The target is a nucleoside diphosphate hydrolase from Entomoplasmataceae.

Target sequence: MEILDLYDCNKIKTGKTMIRGEKVPNGYYRLVVKIAIFNSRNEMLIQRINKSPSYPSIFKWFDKWDISVSGSATTGDNSWQAAQREVKEELGLIISFENQVPKMSFTWSDGFIDIYIKENFDVDLKTLTLQPEEVAEVKWASKEQVLNLISKKEFVAWKPEIIELLFKRDSKDGTLNIKK

Starting nanobody, numbered sequentially: QVQLVESGGGSVQAGGSLRLSCAASGSTSNLEIMGWFRQAPGKEREGVAALYVGSGSTYYANSVKGRFTVSLDNAKNTVYLQMNSLKPEDTALYYCAAVEKQELPIPPKNLSFYWGQGTQVTVSA

Predicted structure:
């Protein structure tokens, strides 16, 4: 049972908490982190969501692909700490996001989503330690492959424009100006 | 906000039937999924059945397939769970749950649910 910190509308921790999976109290927000991992060939690590019966049952009826990692920030996490922890838990990978800001952030009705990107990460996927309750399998996918899976409703329903932004990241010509 | 109120629980002998009801009130127009969970003493809460409000598609845990039927009355915003051929292992506190349409691609593990208070079902041998 995981405990989440609750934030106010300005993304500041309120000191209150909630149990993950319960209704977010009105006027409060939670933090979700998402991570997109790319190899040197500009392919994204994608995961197939596990249909394990040990997870809440609504989840078990999705047989879809998603980006590399998604997870909830838990009590005591800041954003990049949550991102690091979720990558380790789901994929068994140690990737540092220490003191980094997210590449993109979104706000929705009961939360914030922070998206982190790891580039040029050439790992043999056979060496990963997948969390069996959450991740069924992984593969490298090109932008075109991800967009095709979305069009066939075999991928989580990301807006194609957001997927294109994730793949068109530029360290030199800067759609986003992120200082390191 | 949405409130969920369960009813129809009770005691029955093995092989019997019960029908649970869950009335949804409040801002219900944005609900995407309604369903049923159960929790037996000392066990984790588990999913039983779910229904997608728009498409009407239904889903069941393997342990209840062929015995339980989930249905929706849109006019009353009420979801039902018809439980037939009940077994002692079906004894649990049954919760109604609902999920709103998602604005962004949120995986199921990150969903926020509305929950009812639960209704007890007891099946004696």
């Amino acid at each position: 049972m995981e405990i989440l910190d609750l934030y106010d509308c300005n993304k500041i921790k309120t000191g209150k908490t909630m149990i993950r999976g319960e209704k977010v109290p009105n006027g409060y927000y939670r933090l979700v982190v998402k991570i997109a991992i790319f190899n040197s060939r500009n392919e994204m690590l994608i995961q197939r969501i596990n249909k394990s019966p040990s997870y809440p049952s609504i989840f078990k009826w999705f047989d879809k692909w998603d980006i590399s990692v998604s997870g909830s920030a838990t009590t005591g996490d800041n954003s990049w700490q949550a991102a690091q922890r979720e990558v380790k838990e789901e994929l068994g990978l140690i990737i540092s996001f220490e003191n980094q800001v997210p590449k993109m952030s979104f706000t929705w009705s009961d939360g914030f989503i922070d998206i982190y990107i790891k580039e040029n990460f050439d790992v043999d996927l056979k060496t990963l330690t997948l969390q069996p309750e959450e991740v069924a399998e992984v593969k490298w996918a090109s932008k075109e492959q991800v967009l095709n899976l979305i069009s066939k409703k075999e991928f989580v329903a990301w807006k194609p424009e957001i997927i294109e932004l994730l793949f068109k990241r530029d360290s030199k010509d800067g759609t986003l100006n992120i200082k390191k | 906000q949405v409130q969920l109120v369960e009813s129809g629980g009770g005691s029955v002998q093995a092989g019997g039937s019960l029908r649970l009801s869950c009335a949804a009130s409040g801002s219900t127009s944005n609900l995407e999924i309604m369903g049923w969970f159960r929790q037996a003493p000392g066990k984790e809460r588990e999913g039983v059945a779910a229904l997608y409000v728009g498409s009407g598609s239904t889903y069941y845990a393997n342990s209840v397939k062929g015995r339980f039927t989930v249905s929706l009355d849109n006019a009353k915003n009420t979801v039902y769970l018809q439980m037939n051929s009940l077994k002692p292992e079906d004894t649990a506190l049954y919760y109604c749950a609902a999920v709103e349409k998602q604005e962004l691609p949120i995986p199921p593990k990150n969903l926020s649910f509305y929950w009812g208070q639960g209704t007890q079902v007891t099946v004696s041998a």

All structures and outcomes here are computed predictions, and none has been confirmed by experiment.

## P107A + S112K

In the binder's CDR3, P107 rests on target S70, and S112 hydrogen-bonds to the backbone of target E22 and V24. Does P107A + S112K raise predicted binding?

It doesn't; it lowers it. The variant has no reliable pose, so neither mutation can be singled out. The starting design remains the parent, the running best on which each variant is built.

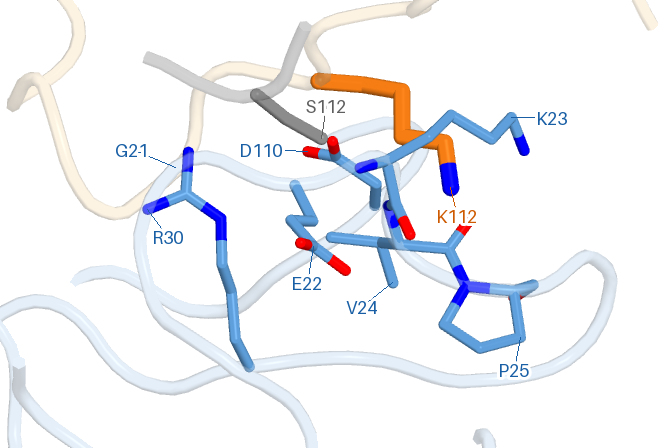
S112K, laid onto the parent's pose near target E22, K23 and V24, with the old side chain gray, the new one orange and target residues blue. Here and below, any dashes link polar atoms that lie close in one sampled model; the text goes by what most predictions agree on, which may be fewer bonds.

## N110F

Binder N110, in CDR3, touches target G71 and hydrogen-bonds to R30 and S72. Does N110F damage predicted binding?

It doesn't; binding is stable in the model. Phenylalanine keeps the backbone bond to R30 and lies against S70, G71 and S72, perhaps offsetting the lost hydrogen bonds. The parent stays.

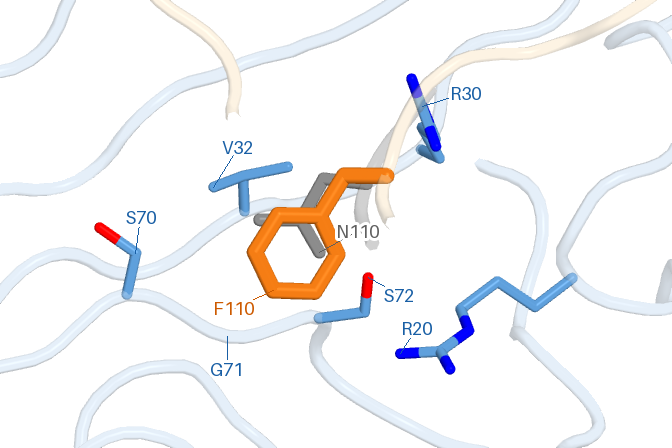
N110F beside target R30, S70, G71 and S72.

## Y59W + P107R

Binder Y59, in CDR2, has no steady target contact, while P107 touches S70. Does Y59W + P107R leave predicted binding unchanged?

No, it goes up, and this variant becomes the parent. W59 lies along target P56, S57 and I58, hydrogen-bonding to S57. R107 forms salt bridges with D66 and E90 and hydrogen bonds to Q47 and the I67 backbone. Positive charge plausibly suits this acidic site, but either mutation could supply the gain.

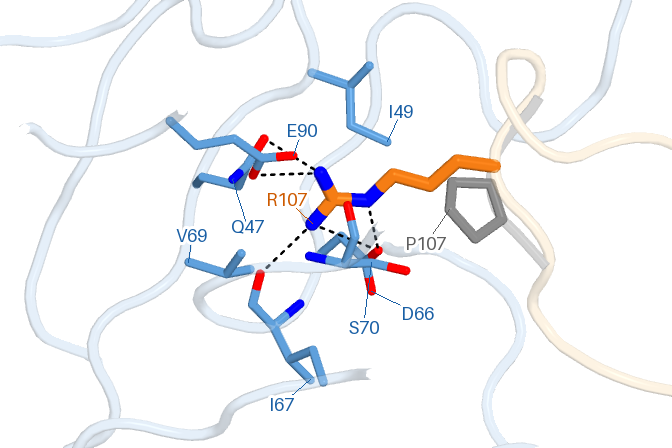
P107R among target Q47, D66, I67 and E90.

## L51E

Binder L51, in CDR2, only grazes target I58. Which way, if any, does L51E move predicted binding?

Neither way, to any clear degree. Glutamate makes no lasting target contact, and leucine probably had little to lose. The parent stays.

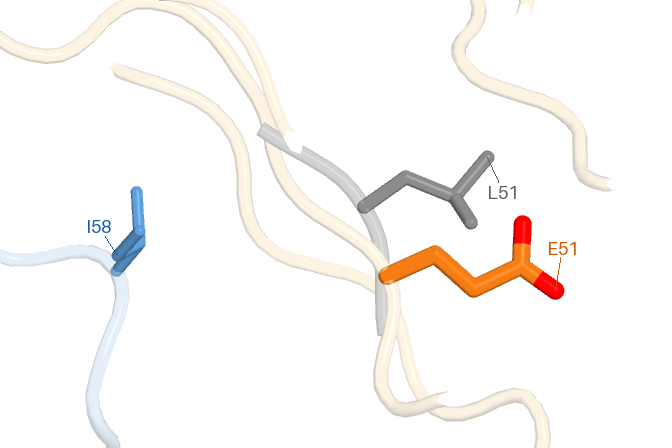
L51E near target I58.

## V99L

Binder V99, in CDR3, leans on target F59. Does V99L raise predicted binding?

It doesn't; the prediction is flat. Leucine meets the same ring, so either aliphatic side chain seems adequate. The mutation is not kept.

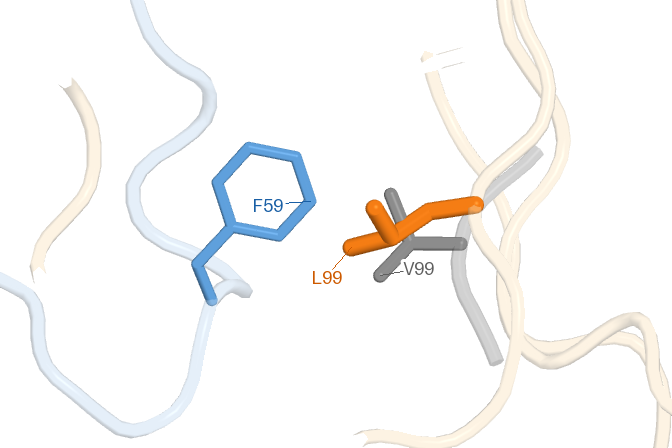
V99L beside target F59.

## V99L + Y114G

Binder V99 touches target F59, and Y114, at the end of CDR3, lies against K23. Does V99L + Y114G harm predicted binding?

It does, and the parent stays. L99 still meets F59, but G114 loses its hold on the target. Since V99L alone is neutral, removing the tyrosine side chain is the likely cost.

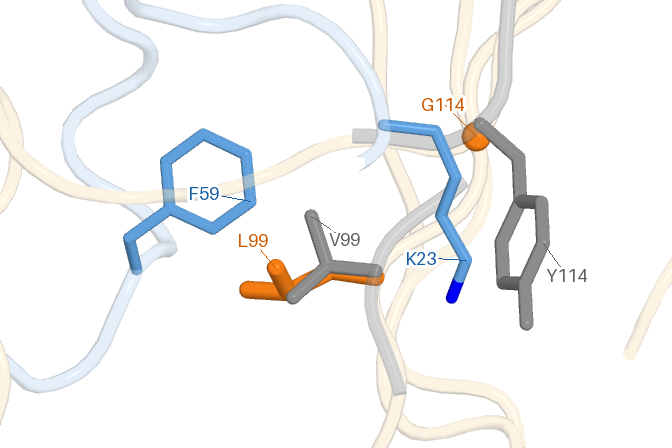
V99L + Y114G with target F59 and K23.

## S112R

Binder S112 hydrogen-bonds to the target's backbone in the E22–V24 loop. Is predicted binding unchanged by S112R?

No, it falls sharply, and no dependable pose emerges. A long, positive side chain may not fit where serine sits close to the loop, which could also explain the earlier S112K variant. The parent stays.

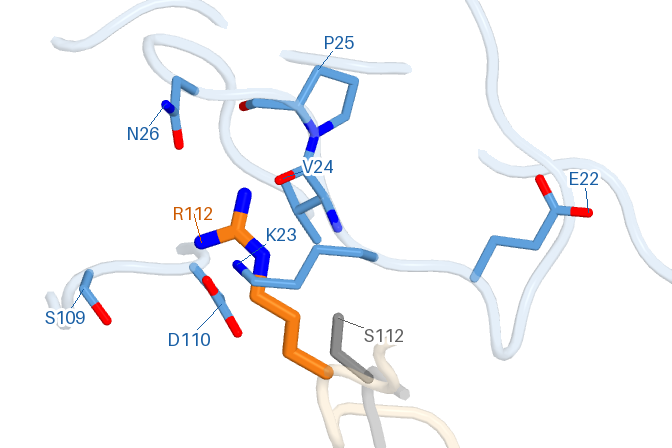
S112R, laid onto the parent's pose near target E22, K23 and V24.

## R107W + Y114N

Binder R107 pairs with target D66 and E90, and Y114 rests on K23. In which direction, if any, does R107W + Y114N shift predicted binding?

Steeply downward, and the variant is dropped. Its pose is uncertain. Tryptophan may be too bulky for the acidic site, but the loss of tyrosine could contribute too.

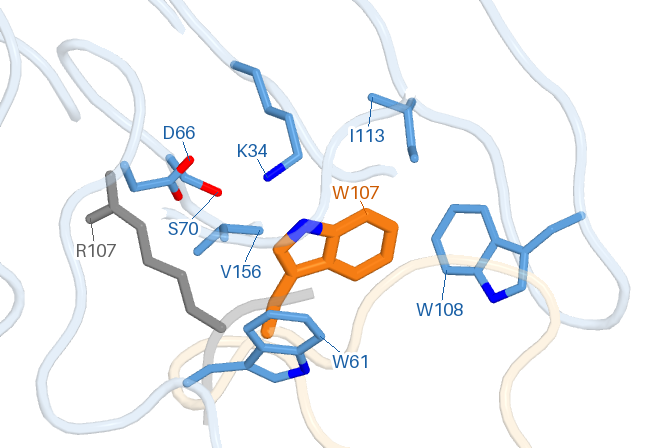
R107W near target K34, W61, D66 and S70.

## R107L + Y114E

The same binder residues face target D66 and E90, and K23, respectively. Does R107L + Y114E raise predicted binding?

It doesn't; it lowers it greatly, again without a trustworthy pose. Leucine offers the acidic site no polar partner, though its effect cannot be separated from that of Y114E. The parent stays.

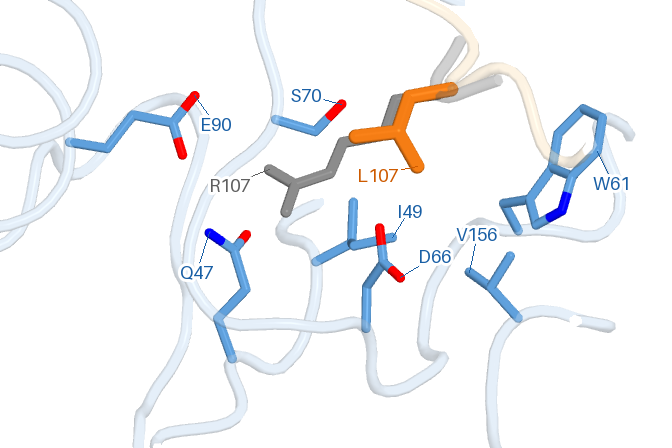
R107L near target Q47, I49, D66 and E90.

## L51A + Y114F

Binder L51 brushes target I58, and Y114 contacts K23. Does L51A + Y114F damage predicted binding?

It does, so the parent stays. A51 still brushes I58 and F114 still meets K23, leaving the drop unexplained by contacts. The earlier tolerance of L51E hints at the missing tyrosine hydroxyl, without isolating it.

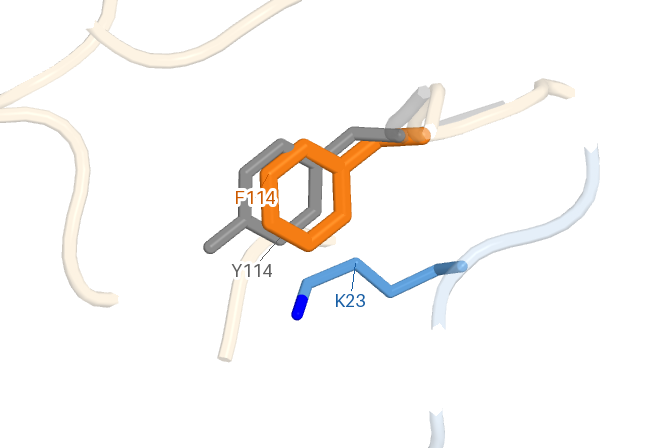
Y114F beside target K23.

## L104W

Binder L104, in CDR3, sits against target W108 and I113. Does L104W leave predicted binding where it was?

No, it rises greatly, making this variant the parent. Tryptophan keeps both contacts and also reaches F106, W158 and I162. Its broad ring probably fills a hydrophobic pocket that leucine only partly occupies.

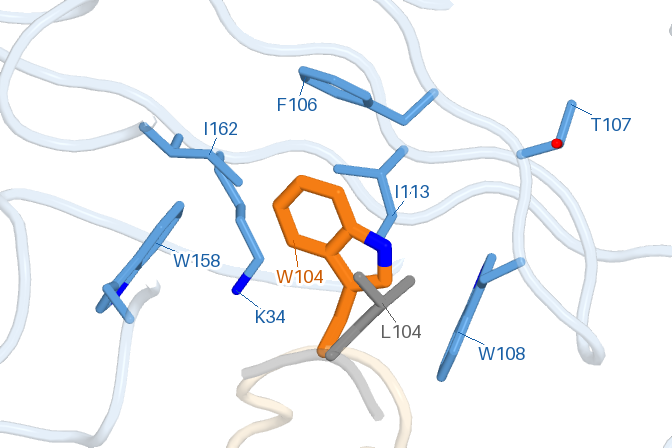
L104W among target F106, W108, I113, W158 and I162.

## W59Y + N110D

Binder W59 covers target P56 to I58, while N110 contacts R30, G71 and S72. Which way, if any, does predicted binding go with W59Y + N110D?

Upward, and both mutations pass to the new parent. The restored Y59 touches only I58. Binder D110 keeps the asparagine's partners and adds a salt bridge with target R20. That charge pairing is a plausible cause, though it is not tested alone.

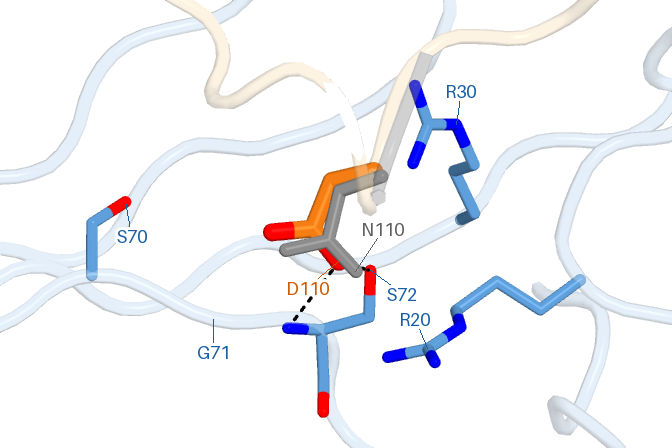
N110D beside target R20, R30, G71 and S72.

## Y59F

Binder Y59 now rests on target I58. Does Y59F raise predicted binding?

It doesn't; the result is about level. Phenylalanine makes the same contact, suggesting that the hydroxyl matters little here. The parent stays.

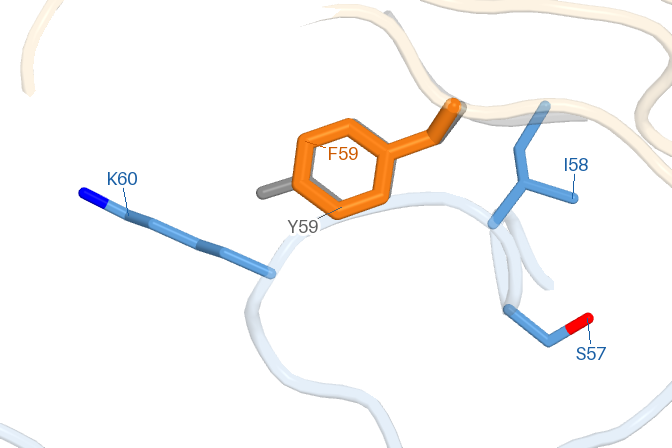
Y59F near target S57, I58 and K60.

## W104M + S112Q

Binder W104 occupies the hydrophobic pocket, and S112 touches target K23 and hydrogen-bonds to target E22, R30 and D110. Does W104M + S112Q hurt predicted binding?

It does, severely, and the parent stays. M104 retains only W108 and I113, as leucine did. Q112 spreads across the E22–V24 loop and gives up the hydrogen bonds to E22 and R30, while forming one to V24. An underfilled pocket and a crowded loop may both contribute.

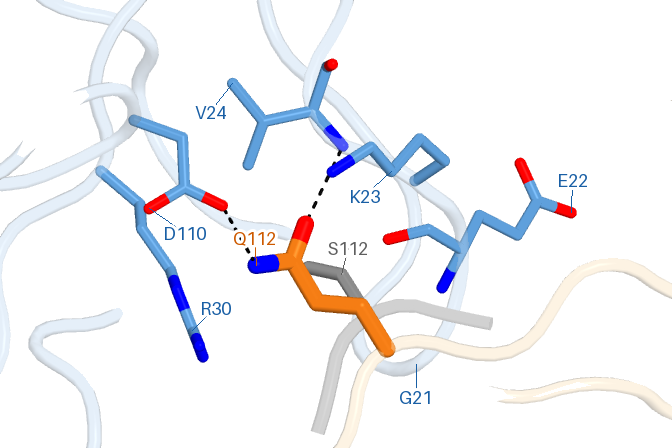
S112Q among target E22, K23, V24, R30 and D110.

## R107H

Binder R107 bridges to target D66 and E90 and also contacts Q47, I49, I67 and S70. Does R107H leave predicted binding unchanged?

Yes, essentially, and the parent stays. Histidine touches only I49, so the salt bridges appear dispensable in this parent. New contacts elsewhere, such as binder P105 with target W61, may compensate.

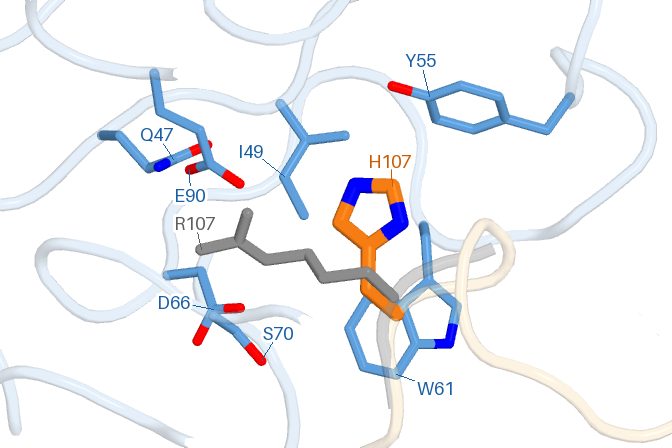
R107H near target I49, D66 and E90.

## What the target favors

The best design carries L104W + P107R + N110D. It has a confidently modelled interface and is predicted to bind far better than the start.

Final sequence: QVQLVESGGGSVQAGGSLRLSCAASGSTSNLEIMGWFRQAPGKEREGVAALYVGSGSTYYANSVKGRFTVSLDNAKNTVYLQMNSLKPEDTALYYCAAVEKQEWPIRPKDLSFYWGQGTQVTVSA

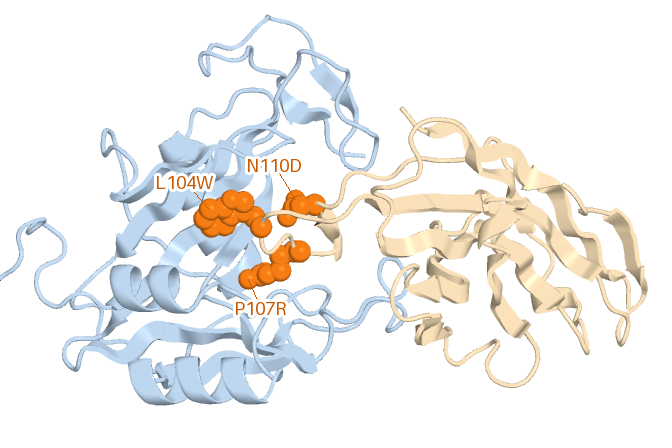
The final complex, target pale blue and binder pale orange, with side chains that differ from the start as orange spheres.

The predictions favor an interface carried mainly by CDR3. The clearest preference is for a large aromatic, tryptophan, at binder position 104, against target F106, W108, I113, W158 and I162. At 107, arginine complements target D66 and E90, though histidine does about as well. At 110, aspartate pairs with target R20, although a charge does not seem essential. Binder K109, never mutated, forms salt bridges with target E86, E90 and E134.

The predictions also favor keeping the small serine at 112 and tyrosine at 114, beside the target's E22–V24 loop, since every variant that replaces either fares worse. Binder positions 51, 59 and 99 look more tolerant. The changes to avoid are a long side chain at 112, a smaller one at 104 and, less certainly, tryptophan or leucine at 107.